Engineer: This site mixes exposed hydrophobic side chains with charged ones, across helices and a loop, so a binder has to cover greasy patches without stranding a charge. The target is a bacterial hemerythrin domain-containing protein, and the binder is an antibody Fv, with heavy (HC) and light (LC) chains each numbered sequentially.

Target: MKRHPALVPLSREHHNGLVIAQRLILGRSTNPRSPWPSAAQGQAKRLLLFFQKELQPHFNFEEIELFPRLLEWSTAGAVPWQPLLETLRDDHRVMRRMIDELSIGRDEGMSIQLRSFGEQLRAHIHVEERELFERMQKECSDEQLAEVMQLVSVYADTTGSSCSLEDD

Starting design: VH: QVQLVQSGAEVKKPGSSVKVSCKASGGSSKPGAASWVRQAPGQGLEWMGRIAAFLDLTNYAQKFQGRVTITADKSTSTAYMELSSLRSEDTAVYYCARNEDDDDHEFGPGILSVWGQGTAVTVSS VL: DIQMTQSPSSLSASVGDRVTITCRASQSVDDQVSWYQQKPGKAPKLLIYAMSKRLSGVPSRFSGSGSGTDFTLTITSLQPEDFATYYCQQTYILSSTFGQGTKVEIK

The two are predicted to dock like this:
């Protein structure tokens, strides 16, 4: 199914997240044009930089701009948004705490922490693509998706362009 | 029981730089994350930035971006904060602070349970 | 940067009073708020972390509460040693911000 234009910029960020998640899970990149550090310390630094530049702004946009509007747009008799959105907020909170723990910089257990984050991030992105975005495309009106498109456009302008990561 | 000991007071001219040191002793063999916080006379606390020394990763408050450099020397368990292009408004006590290292991770990494004694920096002509 | 707006900036109180200090974050910081006490000429001292967890050795008259963006430090029976300045701090995700401080003075 083709992703609605309003959501394409967010799905591009999800693609970058999936590339990073796979590298964290494997401990390596399979793309020689886009190398990944071999040591856990270097991988942790790359993850923290990616989190600061891309994931945290993405999570903030969803929590501050997107999710509240979905709650306002709920219609009588429709499945409530709140349970899905609470799950997604909880995922963000868990991943933020994982980043905090990783940022301490303890050597012991770092490879396990990196893999766990990768698995959490991958699972989270799958829920957003397969449940959140699919449901938005099915249930939001054209007017509502146009408002989402405007919000995403402003968000993309304020965070600047992210480089697309090459596929592994 | 980690202790943080800072370098002594300094008097600086506007436009110069200051570099304050913070040595950790009596605790973990690794420096962990160290933060720098300043306080101008009669004013509140102002977070400047932090370093995760093991990762060589820094985060700075927007106000200080471009003027502050935080570094660490793992071999001496010493963190440094350098502030450049000093102005009279930079007159303050500069603190280093960190989370206490323990294996249970009871405190989050940004929580400042251990503080240095502070370093008075005076910027005057 | 996340702003922490602390109020009041000062208050006068008597021994035995109940004192309430508030902080408001410019965005949700989950429970990642800490509270510090500072006496003149001294470094700050941690009291409360993770919104409501008391550091070992801190008297039970100090408590923290809140949610997401609104946080409160309460002292339920003010003692002579509690006259000090109090700061909230957010520690949400790799950075930090302090509130402006609240000076608690003897009435």
């Amino acid at each position: 199914m083709k992703r609605h234009p309003a959501l394409v910029p967010l799905s591009r960020e999800h693609h970058n997240g999936l590339v990073i998640a796979q590298r964290l899970i494997l401990g390596r990149s399979t793309n020689p044009r886009s190398p990944w550090p071999s040591a856990a310390q270097g991988q942790a630094k790359r993850l923290l930089l990616f989190f600061q530049k891309e994931l945290q702004p993405h999570f903030n946009f969803e929590e501050i701009e997107l999710f509240p509007r979905l709650l306002e747009w709920s219609t009588a008799g429709a499945v409530p948004w709140q349970p899905l959105l609470e799950t997604l907020r909880d995922d963000h909170r868990v991943m933020r705490r994982m980043i905090d723990e990783l940022s301490i910089g303890r050597d012991e257990g770092m490879s396990i922490q990196l893999r766990s984050f990768g698995e959490q991030l991958r699972a989270h992105i799958h829920v957003e693509e397969r449940e959140l975005f699919e449901r938005m495309q099915k249930e939001c009106s054209d007017e509502q998706l146009a408002e989402v498109m405007q919000l995403v456009s402003v968000y993309a302008d304020t965070t600047g362009s992210s480089c697309s990561l090459e596929d592994d | 029981q980690v202790q943080l000991v800072q370098s002594g007071a300094e008097v600086k001219k506007p436009g110069s730089s200051v570099k304050v040191s913070c040595k950790a002793s009596g605790g973990s063999s690794k420096p962990g994350a160290a933060s720098w916080v300043r306080q101008a006379p009669g004013q509140g606390l102002e977070w400047m930035g932090r370093i995760a020394a093991f990762l060589d990763l820094t985060n700075y408050a927007q106000k200080f971006q471009g003027r502050v450099t935080i570094t660490a020397d793992k071999s001496t368990s010493t963190a440094y904060m350098e502030l450049s292009s000093l102005r009279s408004e930079d007159t303050a006590v500069y603190y280093c602070a960190r989370n206490e290292d323990d294996d249970d991770h009871e405190f989050g990494p940004g929580i400042l349970s251990v503080w240095g004694q502070g370093t008075a920096v005076t910027v005057s002509s | 940067d996340i702003q922490m707006t602390q109020s009041p900036s000062s208050l006068s109180a008597s021994v035995g009073d109940r004192v309430t200090i508030t902080c408001r974050a410019s965005q949700s910081v989950d429970d990642q708020v800490s509270w510090y006490q500072q006496k003149p000429g001294k470094a700050p001292k941690l009291l409360i972390y993770a919104m409501s967890k008391r550091l070992s050795g801190v008297p039970s008259r100090f408590s923290g509460s809140g949610s997401g963006t609104d946080f409160t430090l309460t002292i339920t029976s003010l003692q002579p040693e509690d006259f000090a300045t109090y700061y909230c701090q957010q520690t949400y995700i790799l950075s930090s911000t302090f509130g402006q401080g609240t000076k608690v003075e003897i009435k």

Analyst: Every structure and outcome here is computed, not measured. At the start, the HC CDR-H2 loop lies against target Gln41, Lys45, Leu48 and Leu49, while CDR-H3 reaches target Asp100, Ile104 and Arg106. The LC meets target Phe51, Arg96 and Arg97.

Engineer: What happens with HC D102T and LC I93V?

Analyst: The design scores far below the start. HC Asp102 only grazes target Arg106, whereas LC Ile93 rests against target Phe51 and Arg96. Valine's shorter reach might weaken that packing, but the new complex cannot be placed reliably, so the cause is uncertain.

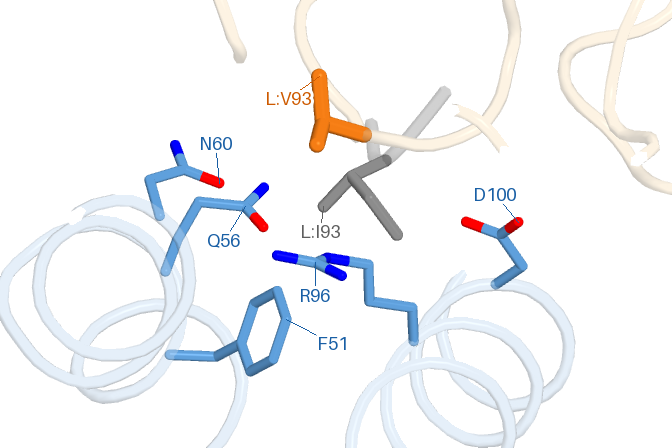
LC I93V near target Phe51 and Arg96, with the old side chain gray, the new one orange and target residues blue. Throughout, dashed lines are the polar contacts of just the one model drawn; a bond that most other predictions lack is treated as absent in the text.

Engineer: And HC D102E with HC P109I?

Analyst: Computed binding goes down sharply, with no dependable binding mode. Glutamate keeps the charge at 102, while isoleucine removes the CDR-H3 proline lying against target Asp100 and Ile104. Its ring may help shape the loop, though neither replacement is isolated.

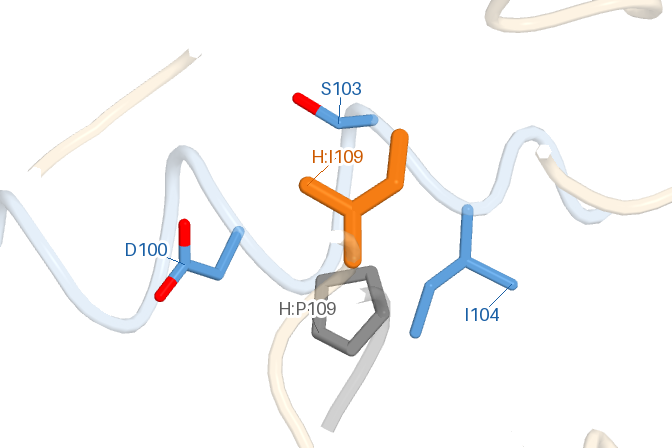
HC P109I beside target Asp100, Ser103 and Ile104.

Engineer: What about HC G32V with LC I93V?

Analyst: This is a much poorer predicted binder, and its position is unresolved. HC Gly32, in CDR-H1, just brushes target Ile104. Valine could crowd that spot, or shortening LC Ile93 could cost packing against target Phe51.

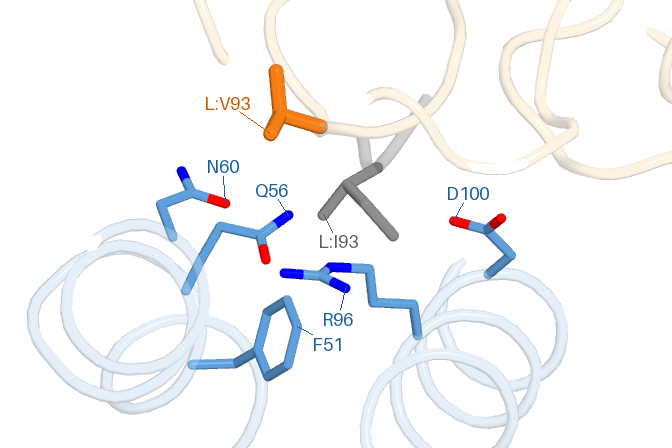
LC I93V with target Phe51, Gln56 and Arg96.

Engineer: How do HC F54L and HC F107N fare?

Analyst: They score above the start, giving the best design so far. HC Leu54 keeps phenylalanine's contacts with target Gln41, Gly105 and Asp107, but loses Met110 and a backbone hydrogen bond to Gln41. HC Asn107 skims target Ile104, where phenylalanine had no steady partner. The salt bridge from HC Asp103 to target Arg106 also disappears, so the contacts don't explain the gain.

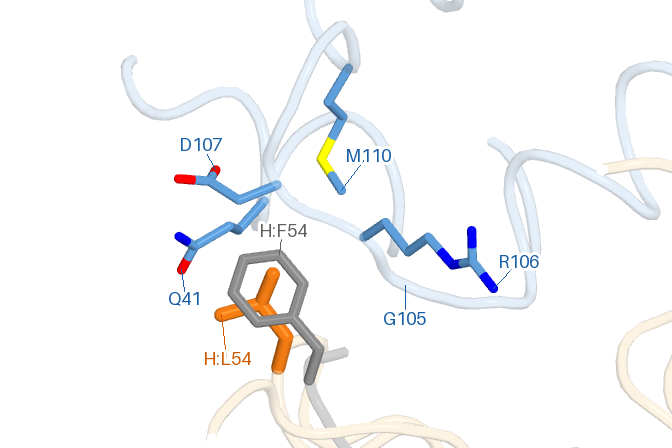
HC F54L among target Gln41, Gly105, Asp107 and Met110.

Engineer: On that design, what do HC D103G and LC I93Q do?

Analyst: They are predicted to destabilize the complex severely, leaving no trustworthy arrangement. HC Asp103 has no stable partner by now, but glycine could loosen CDR-H3. Glutamine puts a polar amide where LC Ile93 covers target Phe51, plausibly a poor match.

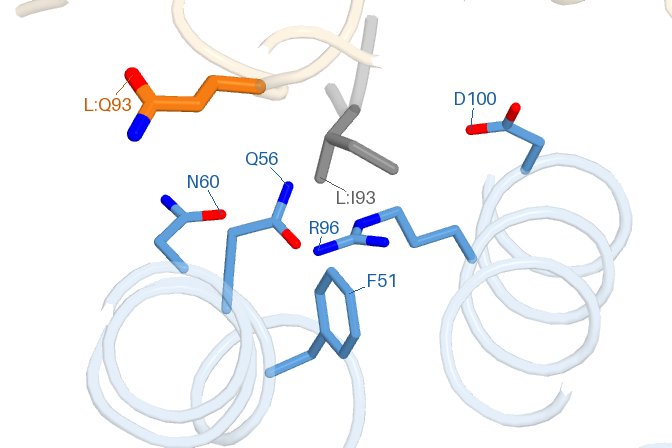
LC I93Q near target Phe51 and Arg96.

Engineer: And HC D101Q with HC P109D?

Analyst: The pair is predicted to be strongly deleterious. HC Gln101 loses aspartate's faint contact with target Arg106. HC Asp109 gives up proline's packing and merely grazes target Ser103 and Ile104, perhaps repelled by target Asp100. HC Arg50 also loses its hydrogen bond to the target Ser103 backbone, and HC Leu54 leaves target Asp107.

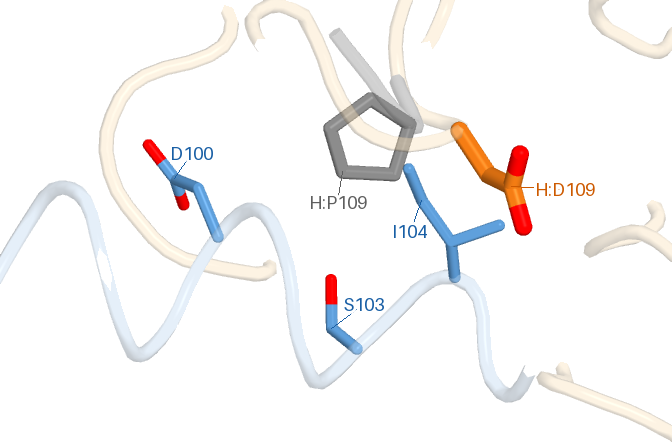
HC P109D beside target Asp100, Ser103 and Ile104.

Engineer: What comes of HC L57E and HC E100G?

Analyst: Computed binding drops steeply, and the model cannot settle on a placement. HC Leu57 lies on target Lys45, Leu48 and Leu49. Glutamate might pair with the lysine, but burying its charge against the leucines is probably costly. HC Glu100 has no lasting contact, though glycine could alter its loop.

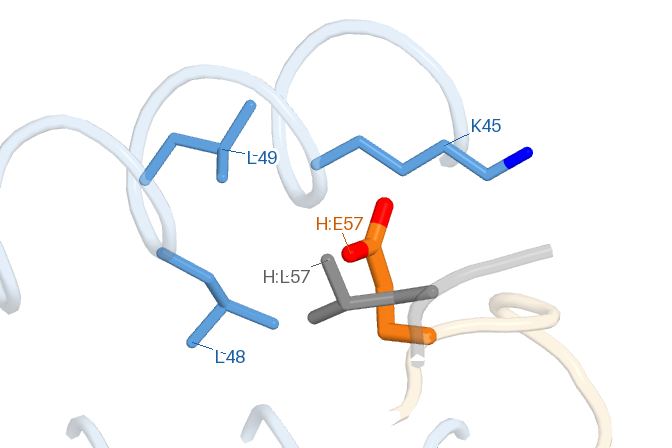
HC L57E facing target Lys45, Leu48 and Leu49.

Engineer: How about HC P109Y and LC Y92E?

Analyst: That scores far below the best design so far, without a reliable structure. Tyrosine may be too bulky for proline's place against target Asp100 and Ile104. LC Tyr92 both hydrogen-bonds to target Arg96 and lies along it; glutamate offers a complementary charge but no ring.

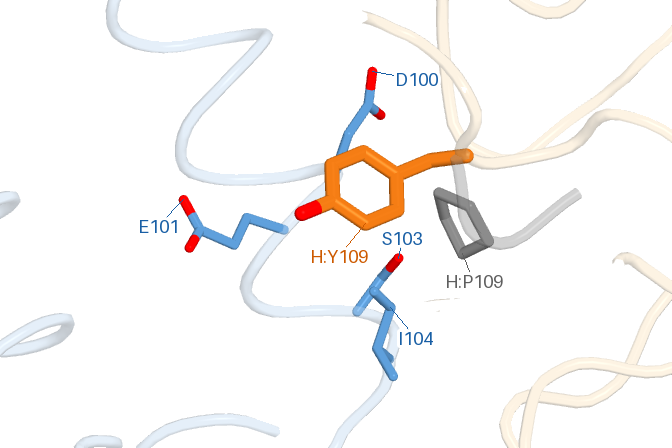
HC P109Y near target Asp100, Glu101 and Ile104.

Engineer: And HC L54S with HC P109F?

Analyst: The result is a far poorer predicted binder whose placement is uncertain. Serine is probably too small to cover target Gln41, Gly105 and Asp107 as HC Leu54 does, while phenylalanine may overfill the space at HC 109. Either could be responsible.

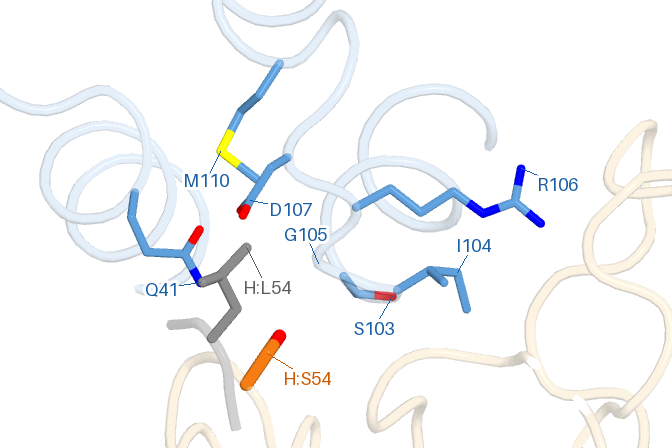
HC L54S among target Gln41, Gly105 and Asp107.

Engineer: What do HC G32D and LC L94I give?

Analyst: They are predicted to be neutral and are not kept. HC Asp32 retains glycine's light touch on target Ile104 and also brushes Arg106. LC Ile94 trades leucine's contact with target Gln52 for one with Ser103 and a backbone hydrogen bond to Asp100, apparently an even exchange.

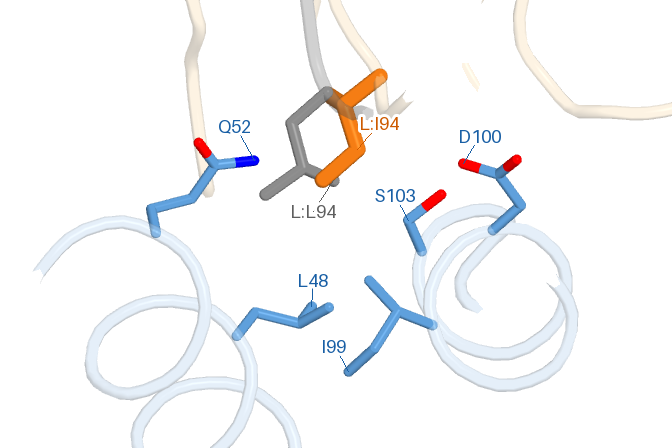
LC L94I with target Gln52, Asp100 and Ser103.

Engineer: And HC L54H with HC D101E?

Analyst: Computed binding hardly changes, so neither is kept. HC His54 retains only target Gly105 among leucine's partners, and HC Glu101 grazes target Arg106 as aspartate did. HC Asp102 gains a backbone hydrogen bond to that arginine. This may offset the losses, which include HC Leu55 against target Gly105 and the salt bridge from LC Asp30 to target Arg97.

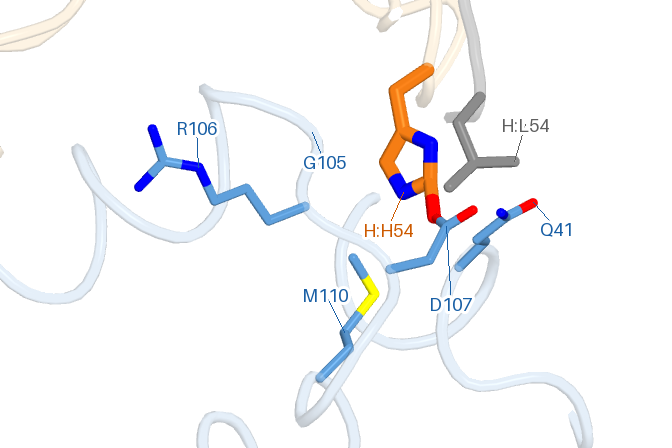
HC L54H near target Gln41, Gly105 and Asp107.

Engineer: What about HC L57F and HC G108Y?

Analyst: Together they are predicted to stabilize the complex, making this the best design so far. HC Phe57 stays on target Leu48 and Leu49, a suitable surface for a nonpolar ring, but leaves Lys45. That lysine now forms a salt bridge with HC Asp56, and HC Glu106 forms another with target Arg106. HC Tyr108, like glycine, has no steady contact, so any contribution is presumably indirect. LC Asp31 loses its salt bridge to target Arg97, and LC Leu94 leaves target Gln52.

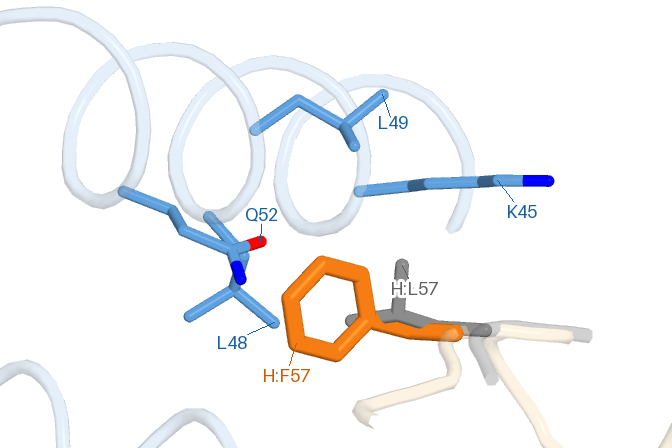
HC L57F against target Lys45, Leu48 and Leu49.

Engineer: From there, how do HC L55M and LC Y92N do?

Analyst: Computed binding goes down. HC Met55 keeps target Gln41, Ala44 and Gly105, loses Met110, and adds Lys45, Leu48 and Ser103. LC Asn92 only skims target Arg96 and Asp100, giving up tyrosine's packing on the arginine. HC Arg50 loses its bond to target Ser103, and HC Leu54 loses packing. New HC contacts with target Gln41 and Gln52 apparently don't compensate.

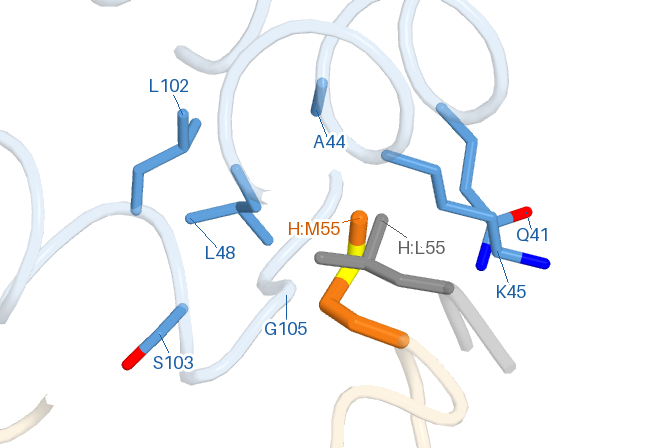
HC L55M among target Gln41, Ala44, Lys45 and Leu48.

Engineer: And HC A52T with LC D31E?

Analyst: This is a better predicted binder and becomes the best design so far. HC Ala52 only brushes target Ser103 and Ile104; threonine, with its hydroxyl, hydrogen-bonds to the Ser103 backbone. HC Arg50 gives up that role, and HC Leu55 leaves target Gly105. LC 31 has no steady partner before or after, so threonine is the likelier contributor, though it is not isolated.

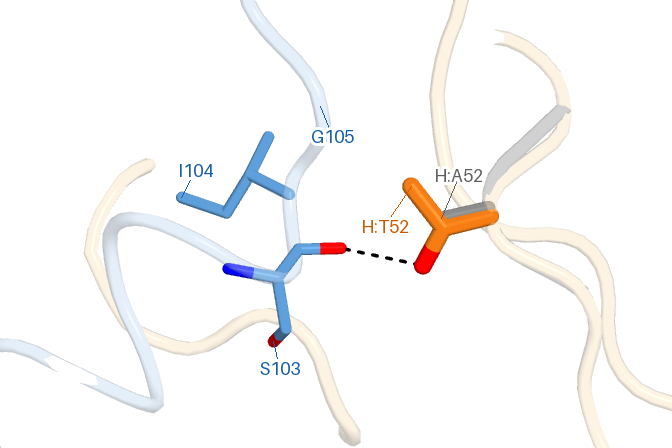
HC A52T beside target Ser103, Ile104 and Gly105.

Engineer: What happens with HC P109S and LC I93V?

Analyst: They score about level, and neither is kept. HC Ser109 preserves contact with target Ile104 and hydrogen-bonds to Asp100 and Ser103. LC Val93 leaves target Phe51 and Arg96, just grazing Gln56. HC Arg50, Asn59 and Asp101 gain polar contacts, while HC Asp56 loses its salt bridge and LC Leu94 leaves target Ile99. Gains may balance losses, and neither proline nor isoleucine is indispensable in this setting.

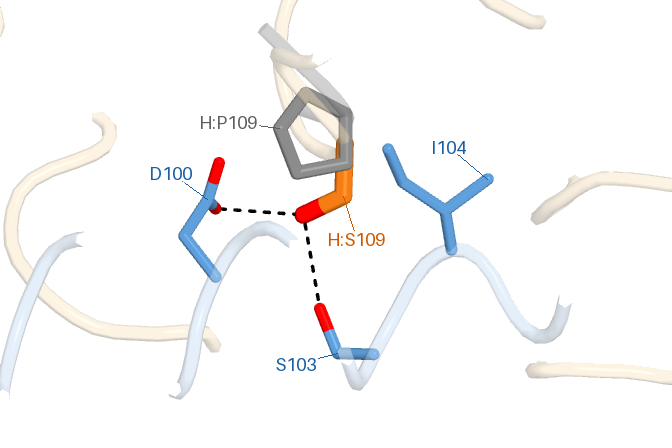
HC P109S near target Asp100, Ser103 and Ile104.

Engineer: Which design is best overall?

Analyst: The one carrying HC A52T, F54L, L57F, F107N and G108Y with LC D31E. It scores far above the start, and its interface is confidently predicted.

Final design: VH: QVQLVQSGAEVKKPGSSVKVSCKASGGSSKPGAASWVRQAPGQGLEWMGRITALLDFTNYAQKFQGRVTITADKSTSTAYMELSSLRSEDTAVYYCARNEDDDDHENYPGILSVWGQGTAVTVSS VL: DIQMTQSPSSLSASVGDRVTITCRASQSVDEQVSWYQQKPGKAPKLLIYAMSKRLSGVPSRFSGSGSGTDFTLTITSLQPEDFATYYCQQTYILSSTFGQGTKVEIK

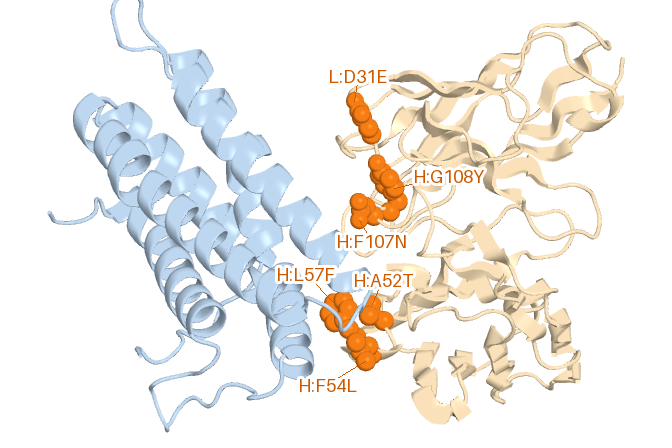
The whole final complex, with the target pale blue, the binder pale orange and side chains that differ from the start as orange spheres.

Engineer: So what does this target want from a binder?

Analyst: The predictions favor a largely hydrophobic CDR-H2: HC Leu54 and Leu55 around target Gln41, and HC Phe57 on target Leu48 and Leu49. Beside them, HC Thr52 bonds to the target Ser103 backbone and HC Asp56 pairs with target Lys45. HC 109 suits a compact residue, proline or possibly serine, against target Asp100 and Ile104. On the LC, they favor Tyr92 along target Arg96, with aliphatic side chains at 93 and 94 against target Phe51 and Ile99.

They disfavor designs with bulk or negative charge at HC 109, glutamate at HC 57, serine at HC 54, glutamine at LC 93, or loss of the LC 92 ring. All replacements come in pairs, so these preferences remain inferences.